A glutamate on one strand of the target, a superoxide dismutase family protein from Bacillales, stood out among nearby valines and paired with arginines in CDR3 of the starting design, a 125-residue nanobody.

Target sequence: MIVTGLLVMAGFTLANTSNVVVEETSKVDSFPYHITTTHLDLYNRNGDVIGVAGLVQMGKHVIVKVEASGLTPGKHGFHVHENPITNGDFTTAGAHFNPTNKKHGHDNPKGAHLGDMPNLVADKDGKVDEAVILEDVSLEKGVRNSILGKSLIIHAKEDDLKTDPSGDSGDRVAGGNIPQ

Starting nanobody: DVQLVESGGGLVQPGGSLRLSCAASGFTFSLLSMGWFRQAPGKEREFIGAINVPGGTKYYAVSEKGRFTISRDNSKNTLYLQMNSLRPEDTAVYYCAAARRISRRVDLPERYDYWGQGTLVTVSS

Backbone model:
């Protein structure tokens, strides 16, 4: 009798550094909720594609996976803006997505904008390969907290997570539109 | 605002055991990537171990092979570090760290947004 067991390899084993050992938890998570994904290219001010963002609904939150290059090393402000980017002009994206009328930043007692996220961290080679959690937003059409049709913007400098309107994060240096 | 408070440090003899706790508040605990670091006087902050989200994958510094166990209890919003077979070189301030970030480089301090004040562990006869 041939056993028809499907060996599910957890194909996402993080690359080991020489000083880090992974203790894999081989649990396959079963969630009672809808998983929705979308993705977009990220481009710089010159219109060059510098990376991709993948978005996955996880309960009432969205996980934003970013793979990008060509950024200055260090922390970069990263936000959902209320409008799509048009004609490659990042100023057309408008302000941070803020349907709840809050102040900027998760470290502000009166914050945060729904579009606010933790900083992206670019390594010494200017590369980003990480995910951040975008709280209390949706990838469903027709709801007030939907981010479909909005934009993602990467800023030149670190977001201080508390100062209106953008955490003193400076110029908009890259971004992309979240599909409808 | 995420806040982290470590406890459980103290004086312990070589060969002994200690369990550190880190109480977290200000965010959905099950969505925090969390880790333990330590810093001995005059040395760089050193990675010990981390639990990433969403799957709860555990990571350890190779140097701590088999001696330390990281765990968390979501019902108590608490991260733990169980340390066994302690040695004088384990003497350090131990820090809890957290991020709303999922990173492959869990060993890098800059990938963590929030830090506790630390708890001192002294391993001495």
């Amino acid at each position: 009798m041939i056993v028809t067991g499907l060996l599910v390899m957890a194909g996402f084993t993080l690359a080991n550094t020489s000083n880090v050992v992974v203790e894999e938890t081989s649990k396959v998570d079963s969630f009672p909720y809808h998983i929705t994904t979308t993705h977009l290219d990220l481009y710089n001010r010159n219109g060059d594609v510098i990376g991709v963002a993948g978005l996955v609904q996880m309960g009432k939150h969205v996980i934003v996976k970013v793979e990008a290059s060509g950024l200055t090393p260090g922390k970069h402000g990263f936000h959902v803006h209320e409008n799509p980017i048009t004609n490659g002009d990042f100023t057309t994206a408008g302000a941070h997505f803020n349907p709840t009328n809050k102040k900027h930043g998760h470290d502000n007692p009166k914050g945060a904008h729904l579009g606010d996220m933790p900083n992206l961290v670019a390594d010494k080679d200017g590369k980003v390969d990480e995910a951040v959690i975008l709280e209390d937003v949706s990838l469903e059409k027709g709801v007030r907290n939907s981010i479909l049709g909005k934009s993602l913007i990467i800023h030149a400098k670190e977001d201080d997570l508390k100062t209106d309107p953008s955490g003193d994060s400076g110029d908009r240096v890259a971004g992309g539109n979240i599909p409808q | 605002d995420v806040q982290l408070v470590e406890s459980g440090g103290g004086l312990v003899q070589p060969g002994g055991s200690l369990r550190l706790s880190c109480a977290a508040s200000g965010f959905t605990f099950s969505l925090l990537s969390m880790g333990w670091f330590r810093q001995a006087p005059g040395k760089e902050r050193e990675f010990i171990g981390a639990i990433n989200v969403p799957g709860g994958t555990k990571y350890y510094a190779v140097s701590e092979k088999g001696r330390f166990t990281i765990s968390r209890d979501n019902s108590k919003n608490t991260l733990y570090l169980q340390m066994n077979s302690l040695r004088p070189e384990d003497t350090a301030v131990y820090y809890c760290a957290a991020a709303r970030r999922i990173s492959r480089r869990v060993d890098l301090p800059e990938r963590y947004d929030y830090w506790g004040q630390g708890t001192l562990v002294t391993v001495s006869s």

Numbering runs sequentially along each chain, without an antibody scheme. The glutamate was target Glu130, and CDR3 made backbone hydrogen bonds along the same strand at Ala131 and Ile133. Binder Lys58, Tyr60 and Val62 similarly followed the target from Asn19 to Glu23. All structures and binding effects here were computed rather than measured, and they may be mistaken.

Once R104N, D107E and R111N were introduced in CDR3, the nanobody was predicted to bind much more loosely. Binder Arg104 and Arg111 had formed salt bridges with target Asp129 and Glu130, while binder Asp107 lay against target Val20. The mutant had no reliable placement. Lost charge pairing was a plausible cause, though no edit was isolated.

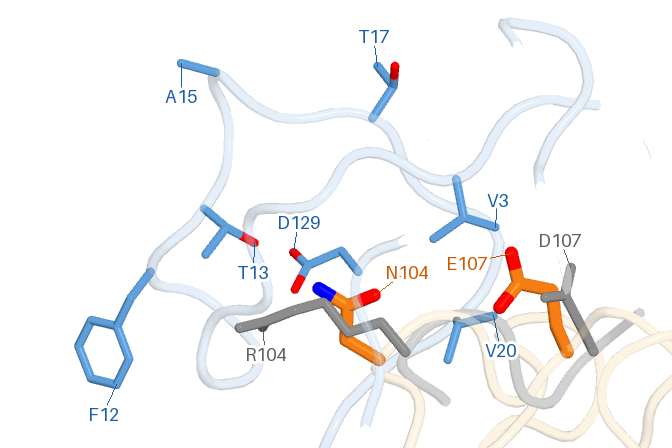
R104N and D107E, with old side chains in gray, new ones in orange, and target residues including Phe12, Val20 and Asp129 in blue. These views use one predicted model apiece and draw its polar contacts as dashes; the text goes by what most predictions agree on, which may be fewer bonds.

The V53P mutant was expected to bind on par with the current lead, still the starting design. Neither valine nor proline at this CDR2 position touched the target consistently, and valine stayed.

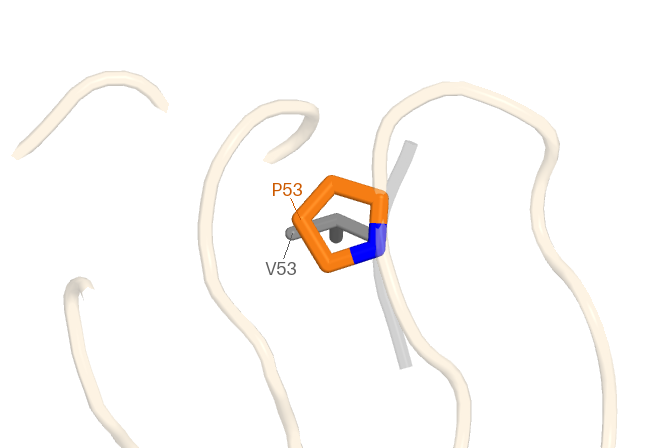
V53P, with no target residue near enough to be drawn.

Under S103D and R104W, predicted affinity fell sharply, and the complex could not be modeled with confidence. Binder Ser103 had grazed target Glu130. Adding an acid there while removing the arginine paired with target Asp129 probably suited this acidic stretch poorly.

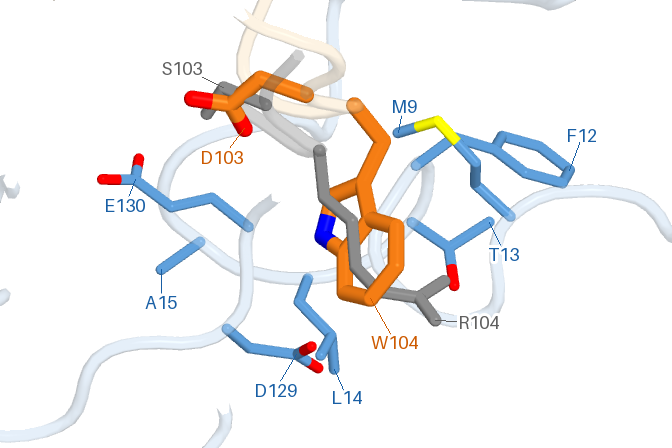
S103D and R104W with target Phe12, Asp129 and Glu130.

R100L, R101S and R104S were modeled together and appeared to impair binding severely. These CDR3 arginines had paired with target Glu135, Glu130 and Asp129, respectively. No dependable binding arrangement remained, suggesting that at least part of this charge matching mattered.

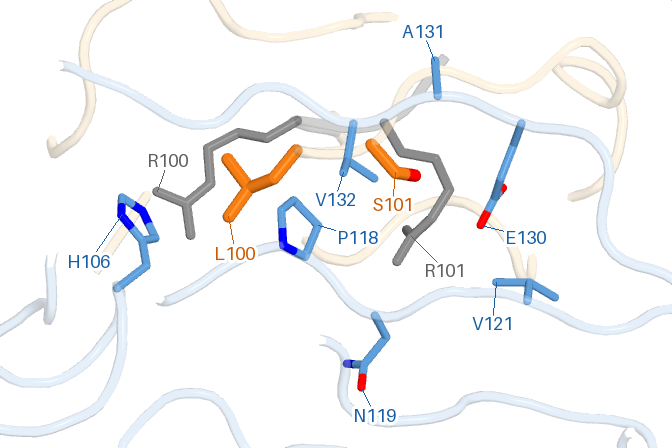
R100L and R101S with target His106, Pro118, Asn119 and Glu130.

Versus the current lead, the mutant with R100V, S103Y and R105Y was predicted to be much the weaker binder. Binder Arg100 had hydrogen-bonded to target His106 and rested on Pro118 besides reaching Glu135, and binder Arg105 had touched target Thr17. Without a reliable complex, lost contacts could not be distinguished from crowding by the tyrosines.

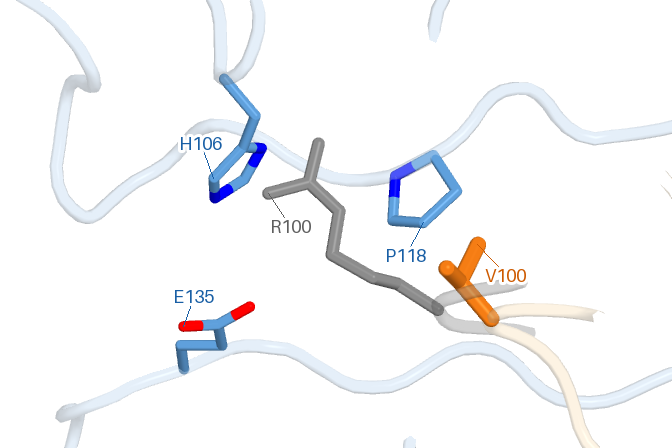
R100V with target His106, Pro118 and Glu135.

Against the current lead, the G55S mutant tied on computed affinity. The CDR2 glycine had skimmed target Thr25 and Asp29, and serine found no lasting partner. Elsewhere, binder Tyr114 lost its hydrogen bond to target Asp107. The edit was not kept.

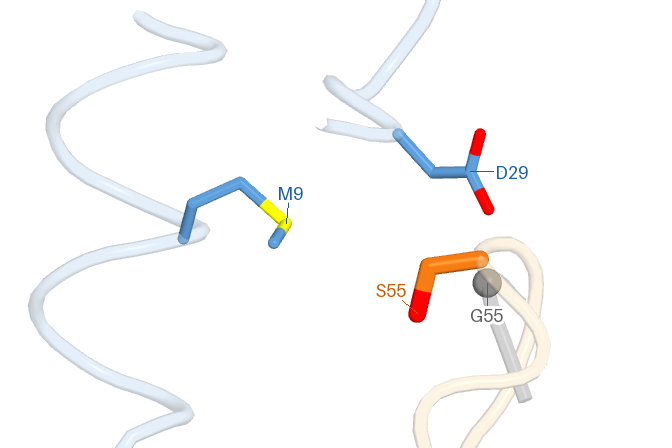
G55S with target Met9 and Asp29.

Once R101V was introduced, the nanobody was expected to bind far more loosely. Binder Arg101 had both paired with target Glu130 and hydrogen-bonded to the backbone of target Asn119. A valine side chain could do neither, which likely explained why this edit alone left no trustworthy placement.

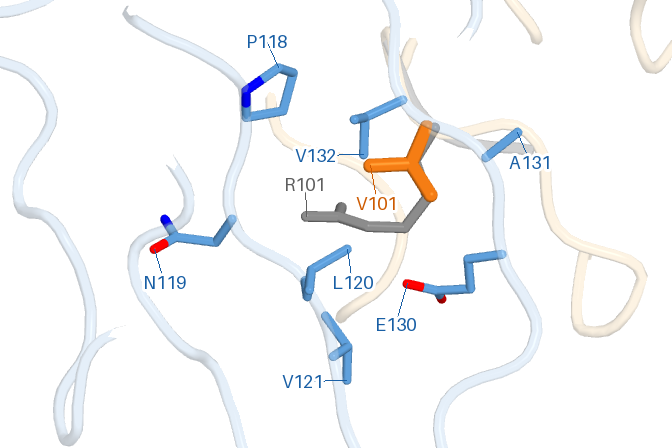
R101V with target Asn119, Val121, Glu130 and Val132.

The mutant with G55S, E110I and R111Y was predicted to bind more strongly than the current lead, and replaced it. In CDR3, Glu110 had only brushed target Lys75 and Val121, whereas isoleucine settled against both. Binder Tyr111 kept the contact with target Val121 but gave up the salt bridge to Glu130, and binder Ser55 now touched target Asp29. Better nonpolar coverage around Val121 may have helped, although the gain belonged to the edits jointly.

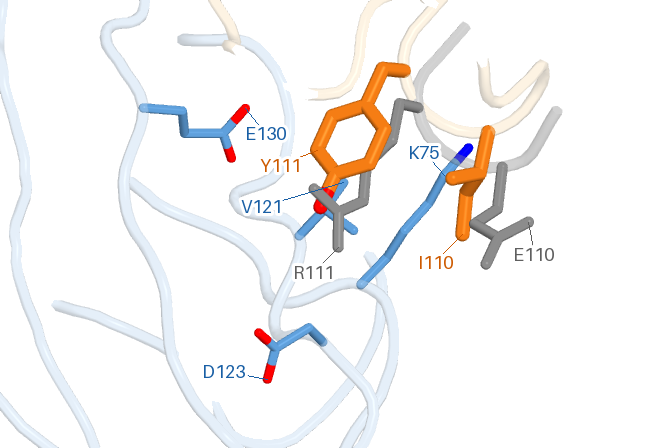
E110I and R111Y with target Lys75, Val121, Asp123 and Glu130.

Under V53P, made on this new background, computed affinity moved upward, and the edit was carried forward. Position 53 still had no stable contact. Elsewhere, binder Asp113 gained a salt bridge with target Lys75, binder Arg101 traded packing against target Val132 for Val121, and binder Ile102 lost packing against target Ala131. Proline may have acted through loop shape, but local contacts did not explain why its effect differed between backgrounds.

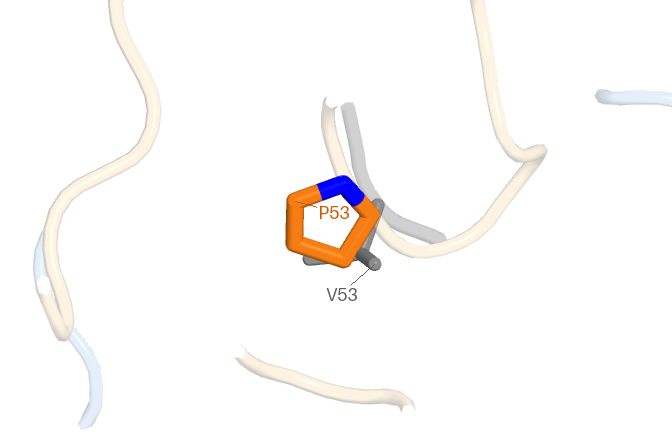
V53P, shown without target residues because none lay close enough.

Y59W and I110V were modeled together and appeared to impair binding. In CDR2, tryptophan kept the tyrosine's contacts with target Val20 and Val22 but lost Ala15. The shorter binder Val110 still reached target Val121 but no longer Lys75. Either loss could have contributed, and a new hydrogen bond from binder Thr28 to target His61 apparently did not compensate.

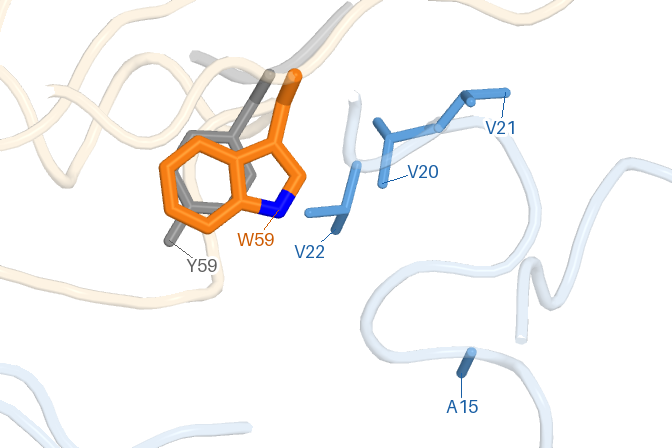
Y59W with target Ala15, Val20, Val21 and Val22.

Versus the current lead, the mutant with R100L, D107E and Y111N was predicted to be about as good a binder. Leucine gave up the arginine's polar links to target His106 and Glu135, but kept the backbone bond to Ile133 and lay against Pro118 and Ile133. Binder Glu107 still met target Val20, while binder Asn111 hardly reached target Val121. New nonpolar contact may have offset the losses. None of these edits was kept.

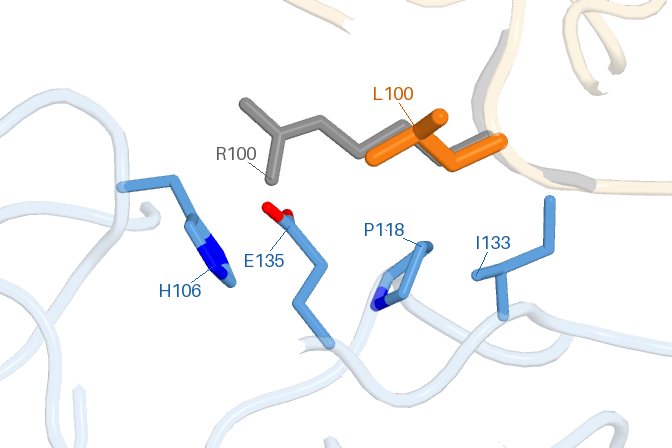
R100L with target His106, Pro118, Ile133 and Glu135.

Against the current lead, the mutant with R100K and R105T won on predicted affinity and took its place. Lysine let go of target His106 and Pro118 and lay along Ile133 and Glu135, preserving the backbone bond and salt bridge. Binder Arg105 had only grazed target Asn16 and Thr17, and threonine had no regular partner. Binder Ile102 also gained contact with target Phe31. Lysine may have fitted the strand better, but its share was not isolated.

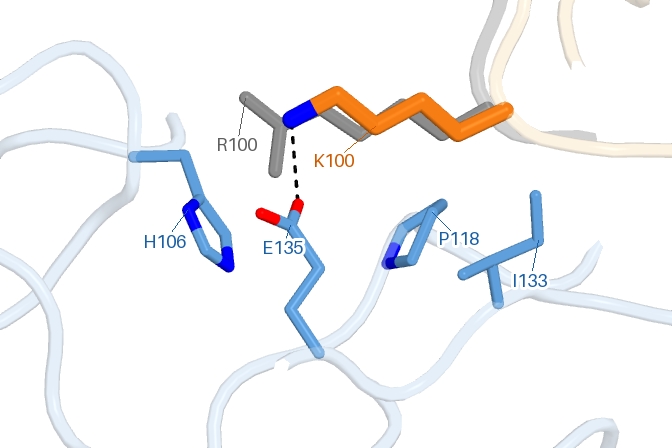
R100K with target His106, Pro118, Ile133 and Glu135.

Once D107F and I110V were introduced, the nanobody was computed to bind much more loosely. Phenylalanine met target Val20, as aspartate had. Binder Ile110 had covered target Gly74, Lys75 and Val121, but valine held only Lys75, and binder Arg101 lost its packing against target Glu130. Reduced coverage, the bulky ring or both may have disturbed CDR3.

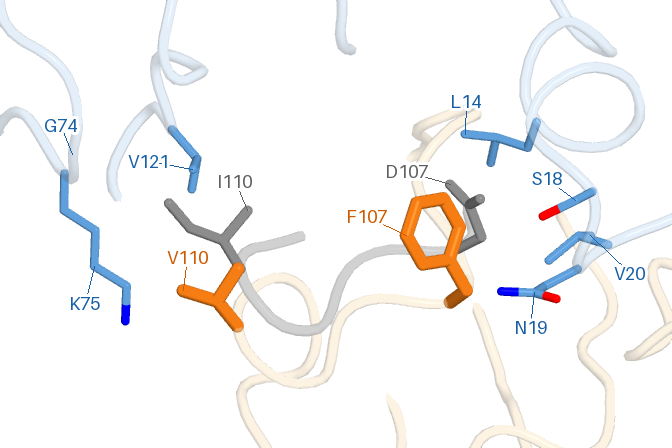
D107F and I110V with target Val20, Gly74, Lys75 and Val121.

The mutant with K100L and I110E was expected to show far weaker binding than the current lead. Leucine kept the backbone bond to target Ile133 but lost the salt bridge to Glu135. Binder Glu110 exchanged the isoleucine's packing for a backbone hydrogen bond to target Lys75, which lost its pairing with binder Asp113. Since Leu100 had been tolerated in one earlier combination, position 110 seemed the likelier cause.

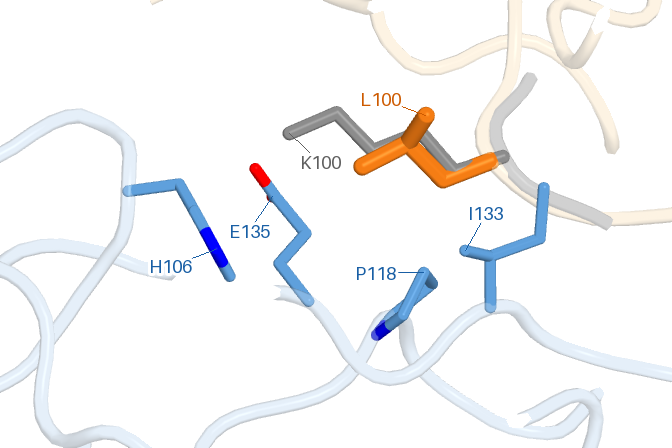
K100L with target His106, Pro118, Ile133 and Glu135.

Under S55G and I110E, modeled affinity moved downward. Both edits restored starting residues. Glycine removed the hydrogen bond that binder Ser55 by then made to target Asp29, and glutamate only skimmed target Lys75 and Val121. A nearby lysine was apparently no guarantee that an acid would help, though either edit could have caused the drop.

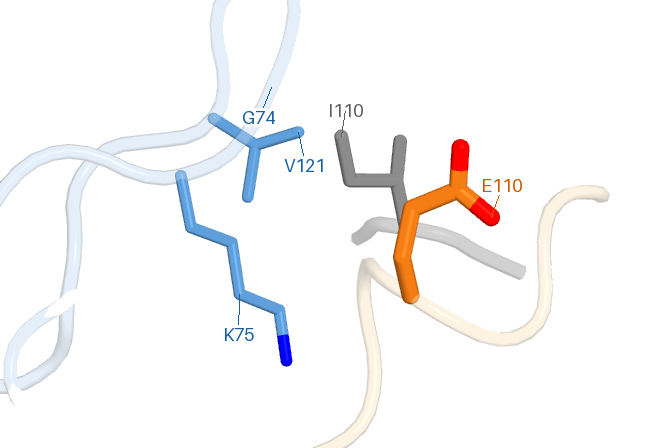
I110E with target Gly74, Lys75 and Val121.

R101S and D107E were modeled together and appeared to weaken binding. Serine still touched target Val132 but lost the arginine's links to Asn119 and Glu130, while binder Glu107 stayed against target Val20. Binder Lys100 also lost packing against target Ile133. In light of R101V, the missing arginine was the more plausible explanation.

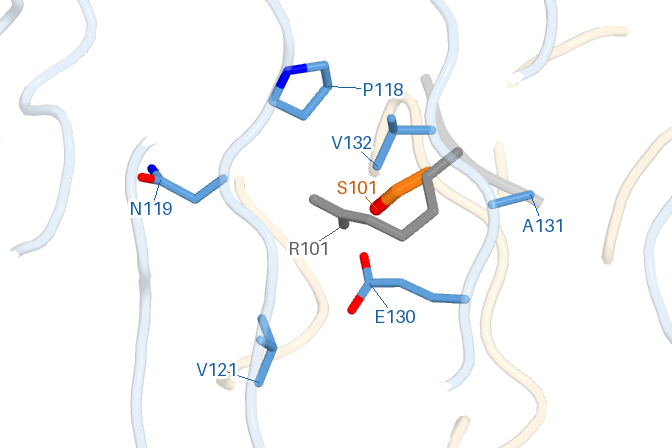
R101S with target Asn119, Glu130 and Val132.

Versus the current lead, the mutant with S55Y, K100F and I102Y was predicted to be a much weaker binder. The hydrogen bond to target Asp29 and the salt bridge to target Glu135 disappeared, and binder Phe27 in CDR1 came away from target Ile133 and Glu135. Binder Tyr102 left target Phe31 for Phe12, Ala131 and Ile133. Backbone pairing survived, suggesting that the rings were poor substitutes for the lost side-chain contacts.

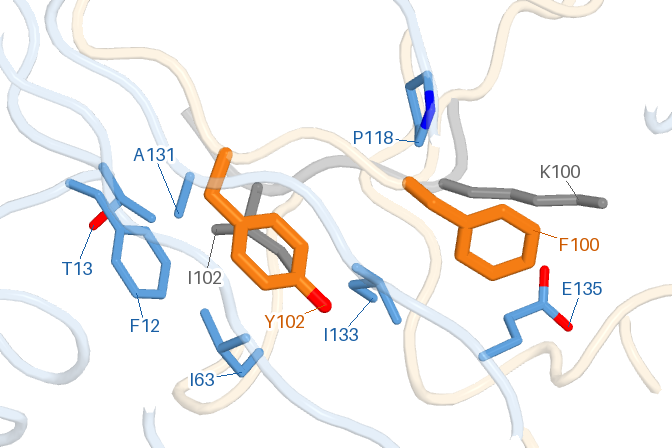
K100F and I102Y with target Phe12, Ala131, Ile133 and Glu135.

Against the current lead, the mutant with R101A and D107T lost on computed affinity. Alanine retained only the contact with target Val132, and threonine remained against target Val20. The nanobody shifted, and binder Pro54 parted from target Phe31. Losing the arginine's reach to target Asn119 and Glu130 again offered a likely reason.

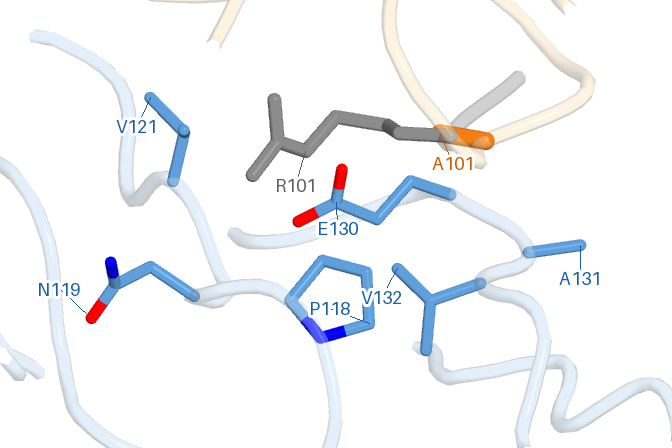
R101A with target Asn119, Glu130 and Val132.

The best design overall carried V53P, G55S, R100K, R105T, E110I and R111Y. It was predicted to bind far better than the starting nanobody, and its interface was modeled with confidence.

Final nanobody: DVQLVESGGGLVQPGGSLRLSCAASGFTFSLLSMGWFRQAPGKEREFIGAINPPSGTKYYAVSEKGRFTISRDNSKNTLYLQMNSLRPEDTAVYYCAAAKRISRTVDLPIYYDYWGQGTLVTVSS

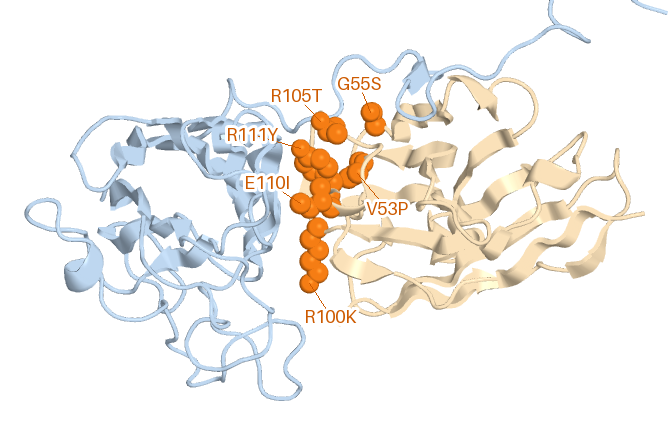
The whole final complex, with the target in pale blue, the binder in pale orange and side chains that differ from the start as orange spheres.

The predictions favored a binder whose CDR3 followed the target from Asp129 to Glu135, with backbone bonds from binder positions 100 and 102 and long basic side chains facing the acids. Binder Arg101 had the clearest support: it reached target Asn119 and Glu130, and every mutant lacking it fared worse. Binder Arg104, facing target Asp129, also seemed worth keeping, though it was only replaced in combinations. Lysine suited position 100, but a charge there was not always required.

Beside that strand, the predictions favored isoleucine at binder position 110, covering target Gly74, Lys75 and Val121, with binder Tyr111 alongside and binder Asp113 paired to Lys75. In CDR2, they favored a small hydrogen-bonding serine at 55 and proline at 53, though neither helped the starting design alone. Binder positions 58, 60 and 62 supplied the other run of backbone pairing, with the aromatic binder residues Phe47 and Tyr59 against target Val20. The changes to avoid were removing Arg101 and, on the evidence of combined edits only, removing Arg104, putting valine or glutamate at 110, or placing aromatic rings at 55, 100 and 102 together.